User: The target is bacterial S-adenosylmethionine decarboxylase proenzyme: MHLVIDGYGGDIAKMWDEDLVRKFLYQYPDSLDMTRITEPKVLKYEAPKNEDSGVSGFVIIAESHISIHTFPRKDYINIDIFSCRSFNHELALEDVKESFGLTEVKTWLLDRGLEWLDERQGLAEAQDQRAALEARGPGNHRA

The starting nanobody, numbered sequentially along its chain, is: EVQLVESGGGLVQAGGSLRLSCVASGIINGFHSMAWYRQPPGNERDWVATINVRGTNYADSVKGRFTVSRDNAKNTLYLQMNSLEPEDTATYYCWDLPHFIWGQGTLVTVSS

Predicted starting complex, target first:
């Protein structure tokens, strides 16, 4: 399951706050029953074009990853929550909105890992899908 | 300006029950994610349970024995702990996700 979030209207102070982003990536995986396996990597980027400046971070979890990129001067944040297992995506969206003060969101829920209703079956189906994509190759631009 | 105060910890025999409370001040809590964590002596802080407007999640070690709930009118988070085991011995903390705030903790000791 892959929850992709584009967020708008966020709290500007929070979006500049490296420590807040680090704390979120450190603690929040627990609330989705996810196991963090690395320390979060978080940095504040002062871009040559000031509008591209923001805070970027990610954390590796046993199930995959969570990433955050803020663009306070663009009033924009993107957040990816990806797991090979199902998670409570409605709980996650609400928590993200509250944590960053988002007033508007655009979301995608990608049907990755729902094939893991049986863990073994889901793995086999994901491998088959990958093999099918590779067999098509770069020459199949129309598909 | 936001504070969390846990209470209700103490000494209890194995198989017993205990109810913890976490009172929040300075928070408007209608839809906030809150959680219980515990820190066994000499160990890291472990997640126990989470609650928000959409539901609850529990660690496998406490499912069926512990119940998280809240009273929004009192700004209070509860943890009902039943069928307590010596392995449940820990300092219990409440946590507020949006503000990243921990309480002081309340000690629970489960004796054999």
């Amino acid at each position: 399951m892959h929850l992709v979030i584009d967020g708008y209207g966020g709290d500007i102070a929070k979006m500049w706050d490296e420590d807040l982003v680090r704390k979120f990536l450190y603690q929040y995986p627990d609330s989705l029953d996810m196991t963090r396996i690395t320390e979060p990597k978080v940095l504040k980027y002062e871009a040559p074009k000031n509008e591209d400046s923001g805070v970027s971070g990610f954390v590796i979890i046993a199930e995959s990853h969570i990433s955050i990129h803020t663009f306070p001067r663009k009033d924009y944040i993107n957040i990816d929550i990806f797991s090979c297992r199902s998670f409570n995506h409605e709980l996650a969206l609400e928590d993200v909105k509250e944590s960053f003060g988002l007033t508007e969101v655009k979301t995608w829920l990608l049907d990755r890992g729902l094939e893991w209703l049986d863990e073994r079956q889901g793995l086999a189906e994901a491998q088959d899908q990958r093999a099918a994509l590779e067999a098509r190759g770069p020459g199949n631009h129309r598909a | 300006e936001v504070q969390l105060v846990e209470s209700g910890g103490g000494l209890v025999q194995a198989g017993g029950s205990l109810r913890l409370s976490c009172v929040a001040s300075g928070i408007i809590n209608g839809f906030h994610s809150m959680a219980w964590y515990r820190q066994p002596p000499g160990n890291e802080r472990d997640w126990v349970a989470t609650i928000n407007v959409r539901g609850t999640n529990y660690a496998d070690s406490v499912k069926g024995r512990f119940t998280v709930s809240r009273d929004n009118a009192k700004n209070t988070l509860y943890l009902q702990m039943n069928s307590l085991e010596p392995e449940d011995t820990a300092t219990y903390y409440c946590w507020d996700l949006p503000h990243f705030i921990w309480g002081q903790g309340t000690l629970v000791t489960v004796s054999s």

How does it sit?

Model: All structures and outcomes here are computed predictions, unconfirmed by experiment. The nanobody lies across two mostly helical stretches of the target. Its framework residues Y37, W47 and W102 cover the patch around target Q27, D30 and D33. CDR2 hydrogen-bonds to target S31 and D95 and reaches E90, L91 and E94. In CDR3, W95 rests on target Q27, L97 on Y28 and D95, and F100 on L20, K23 and F24.

User: What does P98→R in CDR3 do?

Model: It brings a large predicted gain and becomes the incumbent. Proline only grazes target K14 and E98, whereas arginine forms a salt bridge with E98 and a backbone hydrogen bond with K14. Binder L97 and F100 also pick up contacts with target S99. Charge pairing probably helps, and removing the rigid proline may let the loop settle.

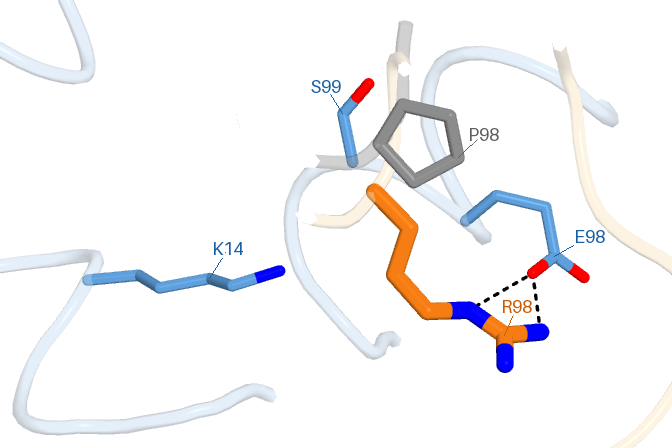
P98→R is shown with target K14, E98 and S99, the old side chain in gray, the new in orange and the target's residues in blue. Only one of the repeated predictions is pictured each time, with dashes for its possible hydrogen bonds; the text goes by what most predictions agree on, which may be fewer bonds.

User: With R98 kept, what about I28→T + N57→G + L97→F?

Model: This candidate comes out far behind in the prediction, with no reliable placement on the target. In the incumbent, CDR1's I28 has no lasting contact, CDR2's N57 hydrogen-bonds to the backbone of target S31, and L97 fits against target Y28 and D95. Glycine removes a bonding side chain and phenylalanine adds bulk, so either could contribute.

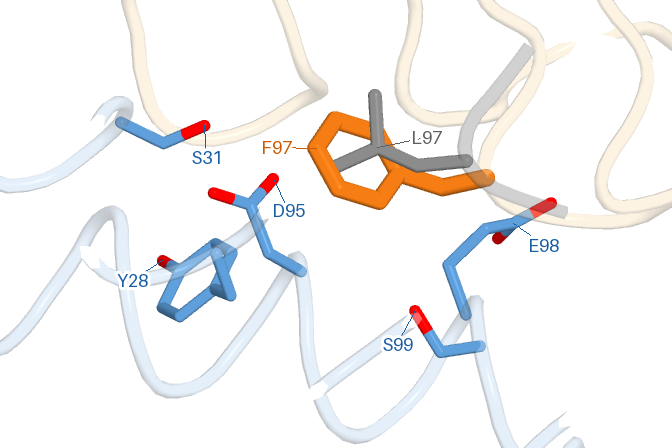
L97→F is shown with target Y28, S31, D95, E98 and S99.

User: And F31→L + N52→I + F100→V?

Model: The predicted loss is large, and the pose is uncertain. F31 in CDR1 only brushes target E98, but N52 in CDR2 hydrogen-bonds to target D95 and the L91 backbone. Isoleucine's side chain cannot make those bonds, and valine would cover less of F100's largely hydrophobic patch. Their shares of the loss cannot be separated.

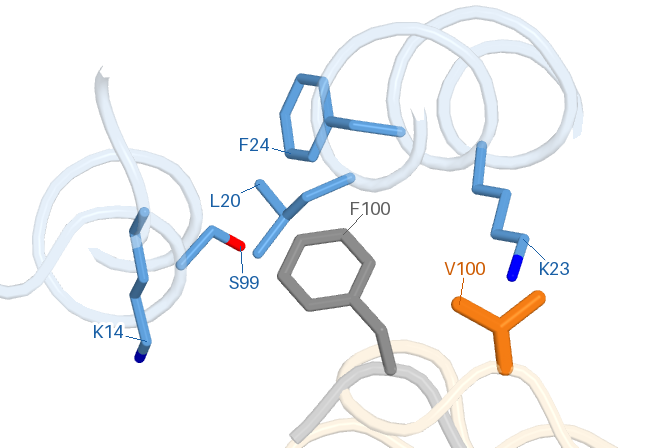
F100→V is shown with target K14, L20, K23, F24 and S99.

User: How does F31→L + R54→A + R98→D fare?

Model: It falls behind in the prediction. Binder L31 loses the faint contact with target E98. In CDR2, A54 still touches target E90 and E94 but gives up the salt bridge to E90. Binder D98 puts a negative charge beside target E98, plausibly turning attraction into repulsion, though that effect is not isolated. Binder H32 gains a hydrogen bond to E98, while contacts with target S99 and the Q27 backbone disappear.

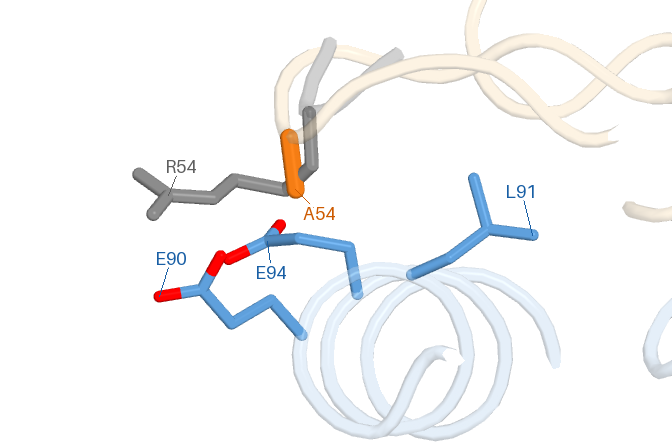
R54→A is shown with target E90, L91 and E94.

User: What about L97→F alone?

Model: That is a large predicted loss, leaving no dependable pose. Leucine nestles against target Y28 and D95, where a broad, rigid ring may not fit. This substitution could by itself account for the earlier loss that includes it.

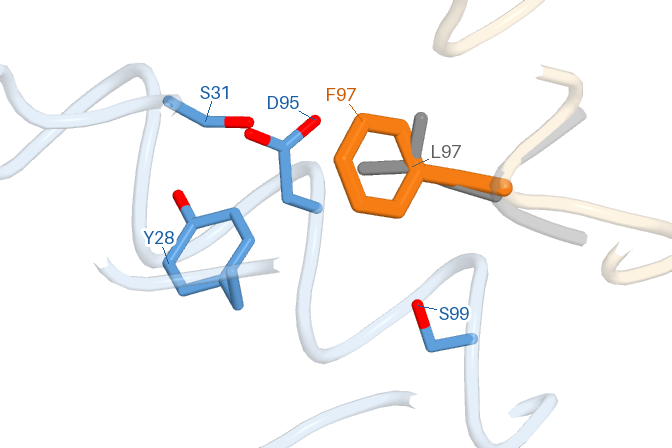
L97→F is shown with target Y28, S31, D95 and S99.

User: What happens with S33→A + R54→Y + R98→G?

Model: The incumbent stays far ahead in the prediction, and the candidate cannot be placed with confidence. The substitutions remove the CDR1 hydroxyl that bonds to target D95 and the arginines that pair with target E90 and E98. Losing these partners for an acidic surface all at once is a likely cause.

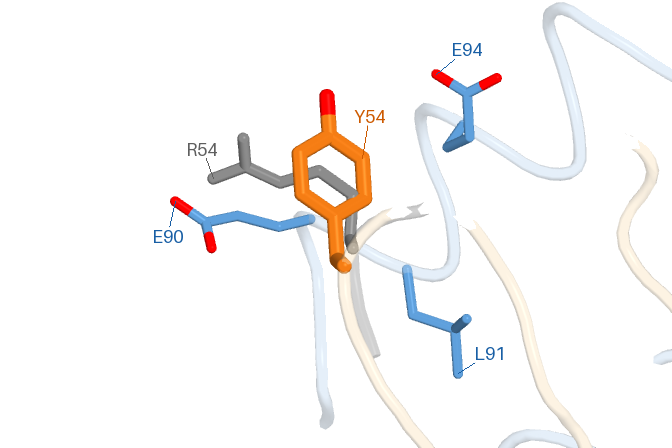
R54→Y is shown with target E90, L91 and E94.

User: And R54→Q + T56→A + L97→F?

Model: It comes out far behind in the prediction, without a settled pose. Glutamine lacks the charge to pair with target E90, while T56 in CDR2 has only glancing contact with target N88 and L91 to lose. Since L97→F is damaging alone, little can be inferred about the other two.

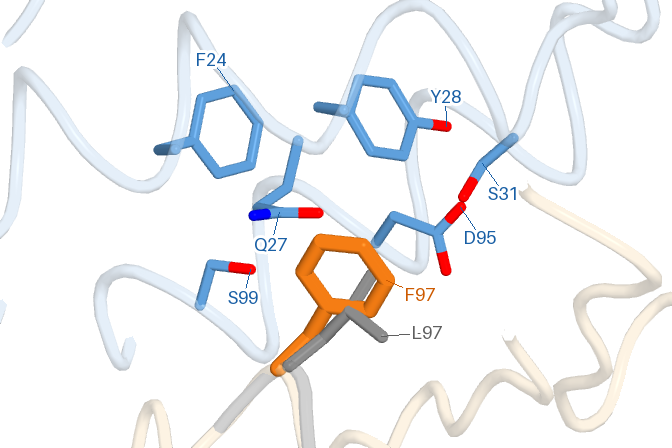
L97→F is shown with target F24, Q27, Y28, S31, D95 and S99.

User: What does H32→K in CDR1 do?

Model: It gives a large predicted loss. Both histidine and lysine lie against target E98, so the contacts do not explain the result. A positive charge near an acid does not guarantee a gain.

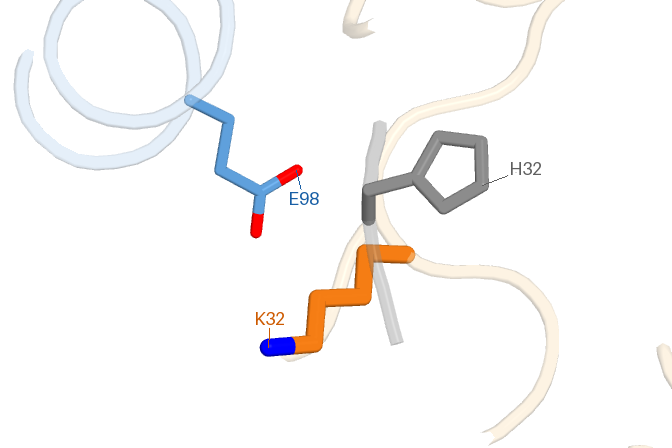
H32→K is shown with target E98.

User: And next door, S33→R?

Model: The prediction puts it far behind, with no trustworthy placement. The small serine hydrogen-bonds to target D95, and arginine may be too long for that space despite its complementary charge.

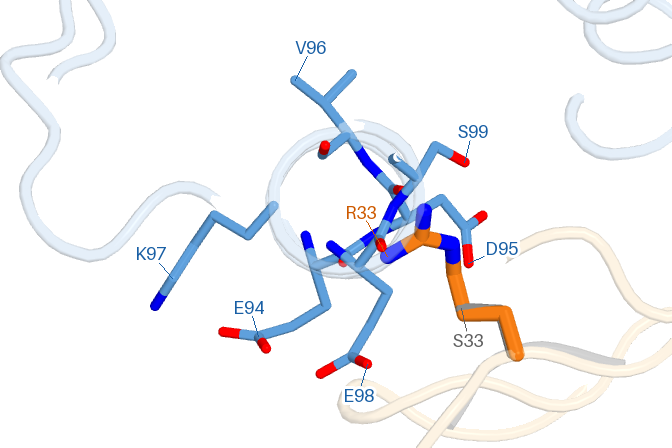
S33→R is overlaid on the incumbent's pose with target E94, D95, V96, K97, E98 and S99.

User: How about H32→Y + T50→H + W95→Q?

Model: A large predicted loss follows, and the pose is unresolved. In the incumbent, H32 touches target E98, CDR2's T50 hydrogen-bonds to target S31, and W95 covers target Q27. Larger side chains at 32 and 50 might crowd the interface, while glutamine gives up a broad aromatic face. No single cause is isolated.

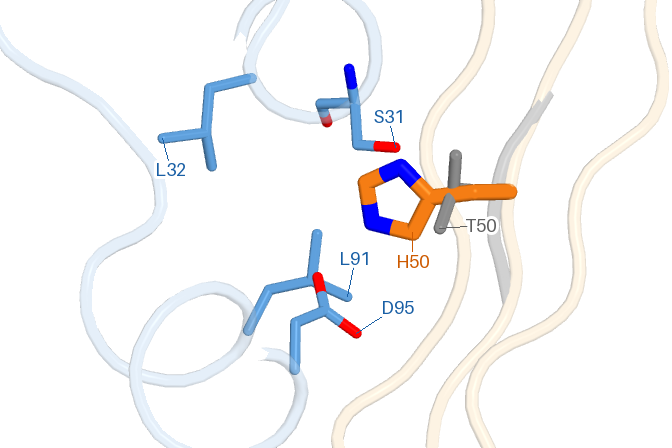
T50→H is overlaid on the incumbent's pose with target S31, L32, L91 and D95.

User: What about W95→Y?

Model: It also lands far behind in the prediction and finds no reliable orientation. Tyrosine is still aromatic, which suggests that the contact with target Q27, or the shape of CDR3, depends on tryptophan's larger ring system.

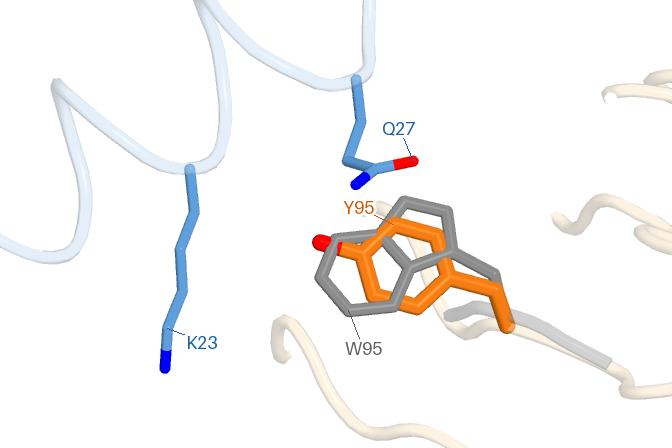
W95→Y is overlaid on the incumbent's pose with target K23 and Q27.

User: And S33→D?

Model: The result is a large predicted loss with an uncertain pose. Aspartate would put a negative charge beside target D95, serine's bonding partner. With arginine losing too, the position appears to favor a small, neutral hydrogen-bond donor.

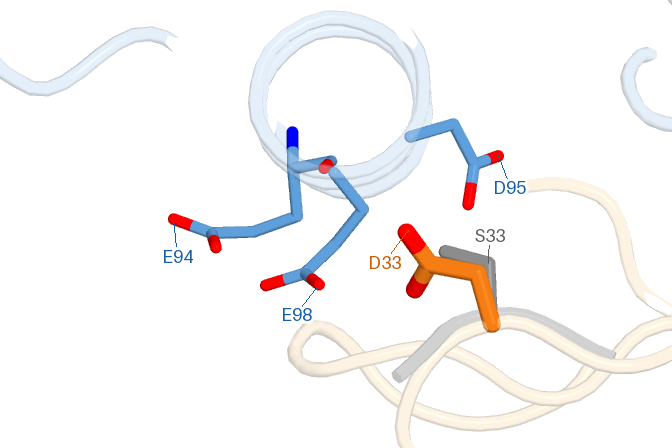
S33→D is overlaid on the incumbent's pose with target E94, D95 and E98.

User: What does V53→S + R54→A + H99→Y do?

Model: It comes out far ahead in the prediction and becomes the incumbent, retaining R98. In CDR2, S53 hydrogen-bonds to target E94, which valine merely leans on. Binder A54 still touches E94 but loses target E90, and CDR3 position 99 has no consistent contact before or after. Hydrogen bonds involving backbone atoms also drop out between binder Y37, L97 and R98 and target Q27, S99 and K14, respectively. A hydroxyl suits glutamate, making serine a plausible source of the gain, but no candidate isolates it.

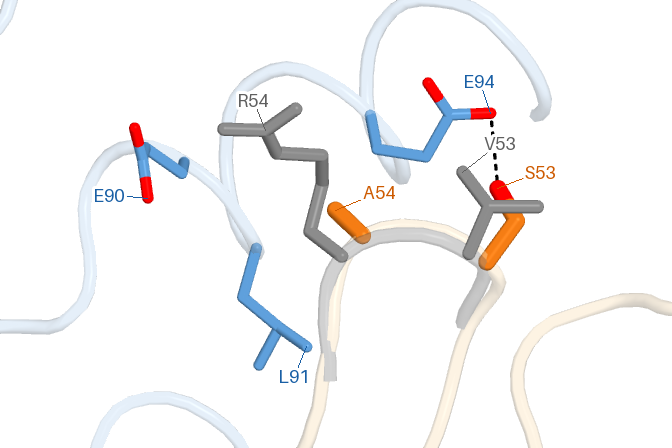
R54→A and V53→S are shown with target E90, L91 and E94.

User: From there, what about N52→Y + A54→S + R98→K?

Model: That produces a large predicted loss and no clear placement. Tyrosine probably cannot reproduce N52's compact bonding to target L91 and D95. Serine adds a hydroxyl near target E94, and lysine keeps the charge facing target E98 with a shorter reach. Any of them could contribute.

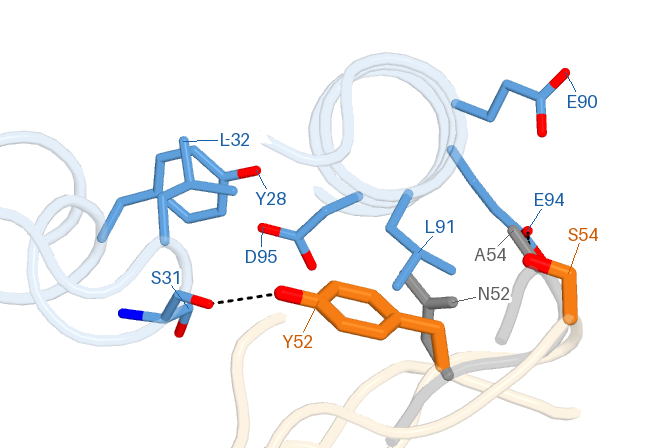
N52→Y and A54→S are shown with target Y28, S31, L32, E90, L91, E94 and D95.

User: And N52→T + A54→V + F100→W?

Model: It trails far behind in the prediction, its pose in doubt. Threonine may be too short for N52's bonds, valine adds bulk by target E94, and tryptophan may overfill the patch at target L20, K23 and F24. Every candidate replacing N52 or F100 loses, though always alongside other substitutions.

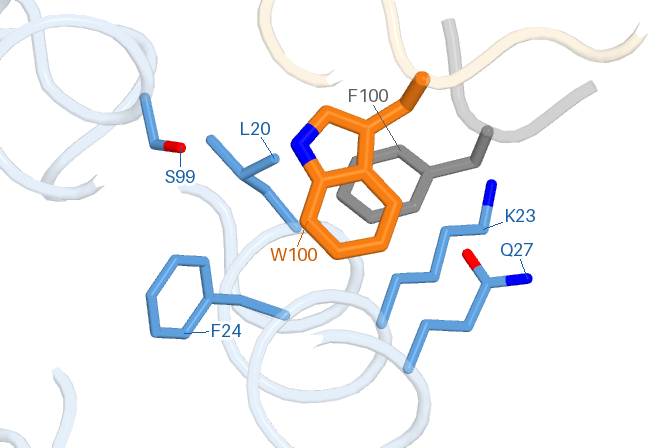
F100→W is shown with target L20, K23, F24, Q27 and S99.

User: Which design is best overall?

Model: The one carrying V53→S + R54→A + P98→R + H99→Y, far ahead of the start in the prediction and with a confidently modelled interface: EVQLVESGGGLVQAGGSLRLSCVASGIINGFHSMAWYRQPPGNERDWVATINSAGTNYADSVKGRFTVSRDNAKNTLYLQMNSLEPEDTATYYCWDLRYFIWGQGTLVTVSS

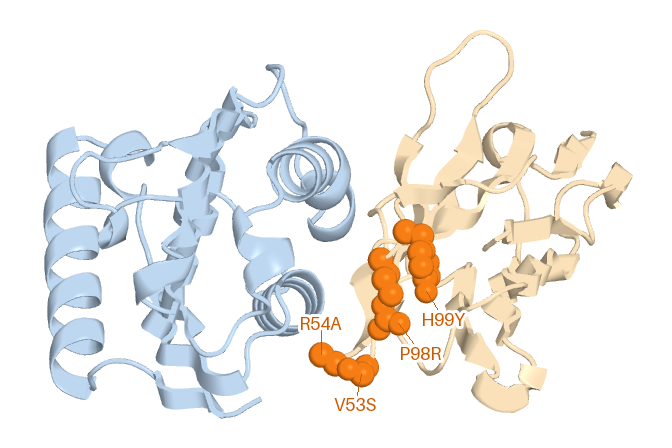
The final complex is shown with the target in pale blue, the binder in pale orange and side chains that differ from the start as orange spheres.

User: What does this target want from a binder?

Model: The predictions favor arginine at binder position 98, facing target E98, and compact, neutral hydrogen-bond donors along the same acidic helix: S33 and N52 for target D95, and possibly S53 for E94. Alanine is tolerated at binder position 54, so the salt bridge to target E90 appears dispensable.

On the other helical stretch, they favor keeping binder W95 against target Q27, L97 against F24 and Y28, and probably F100 against L20, K23 and F24. Binder Y37, W47, T50, N57 and W102 supply the surrounding aromatic and polar contacts, though none is varied alone.

The predictions disfavor lysine at binder position 32, arginine or aspartate at 33, tyrosine at 95, phenylalanine at 97 and, less certainly, an acid at 98.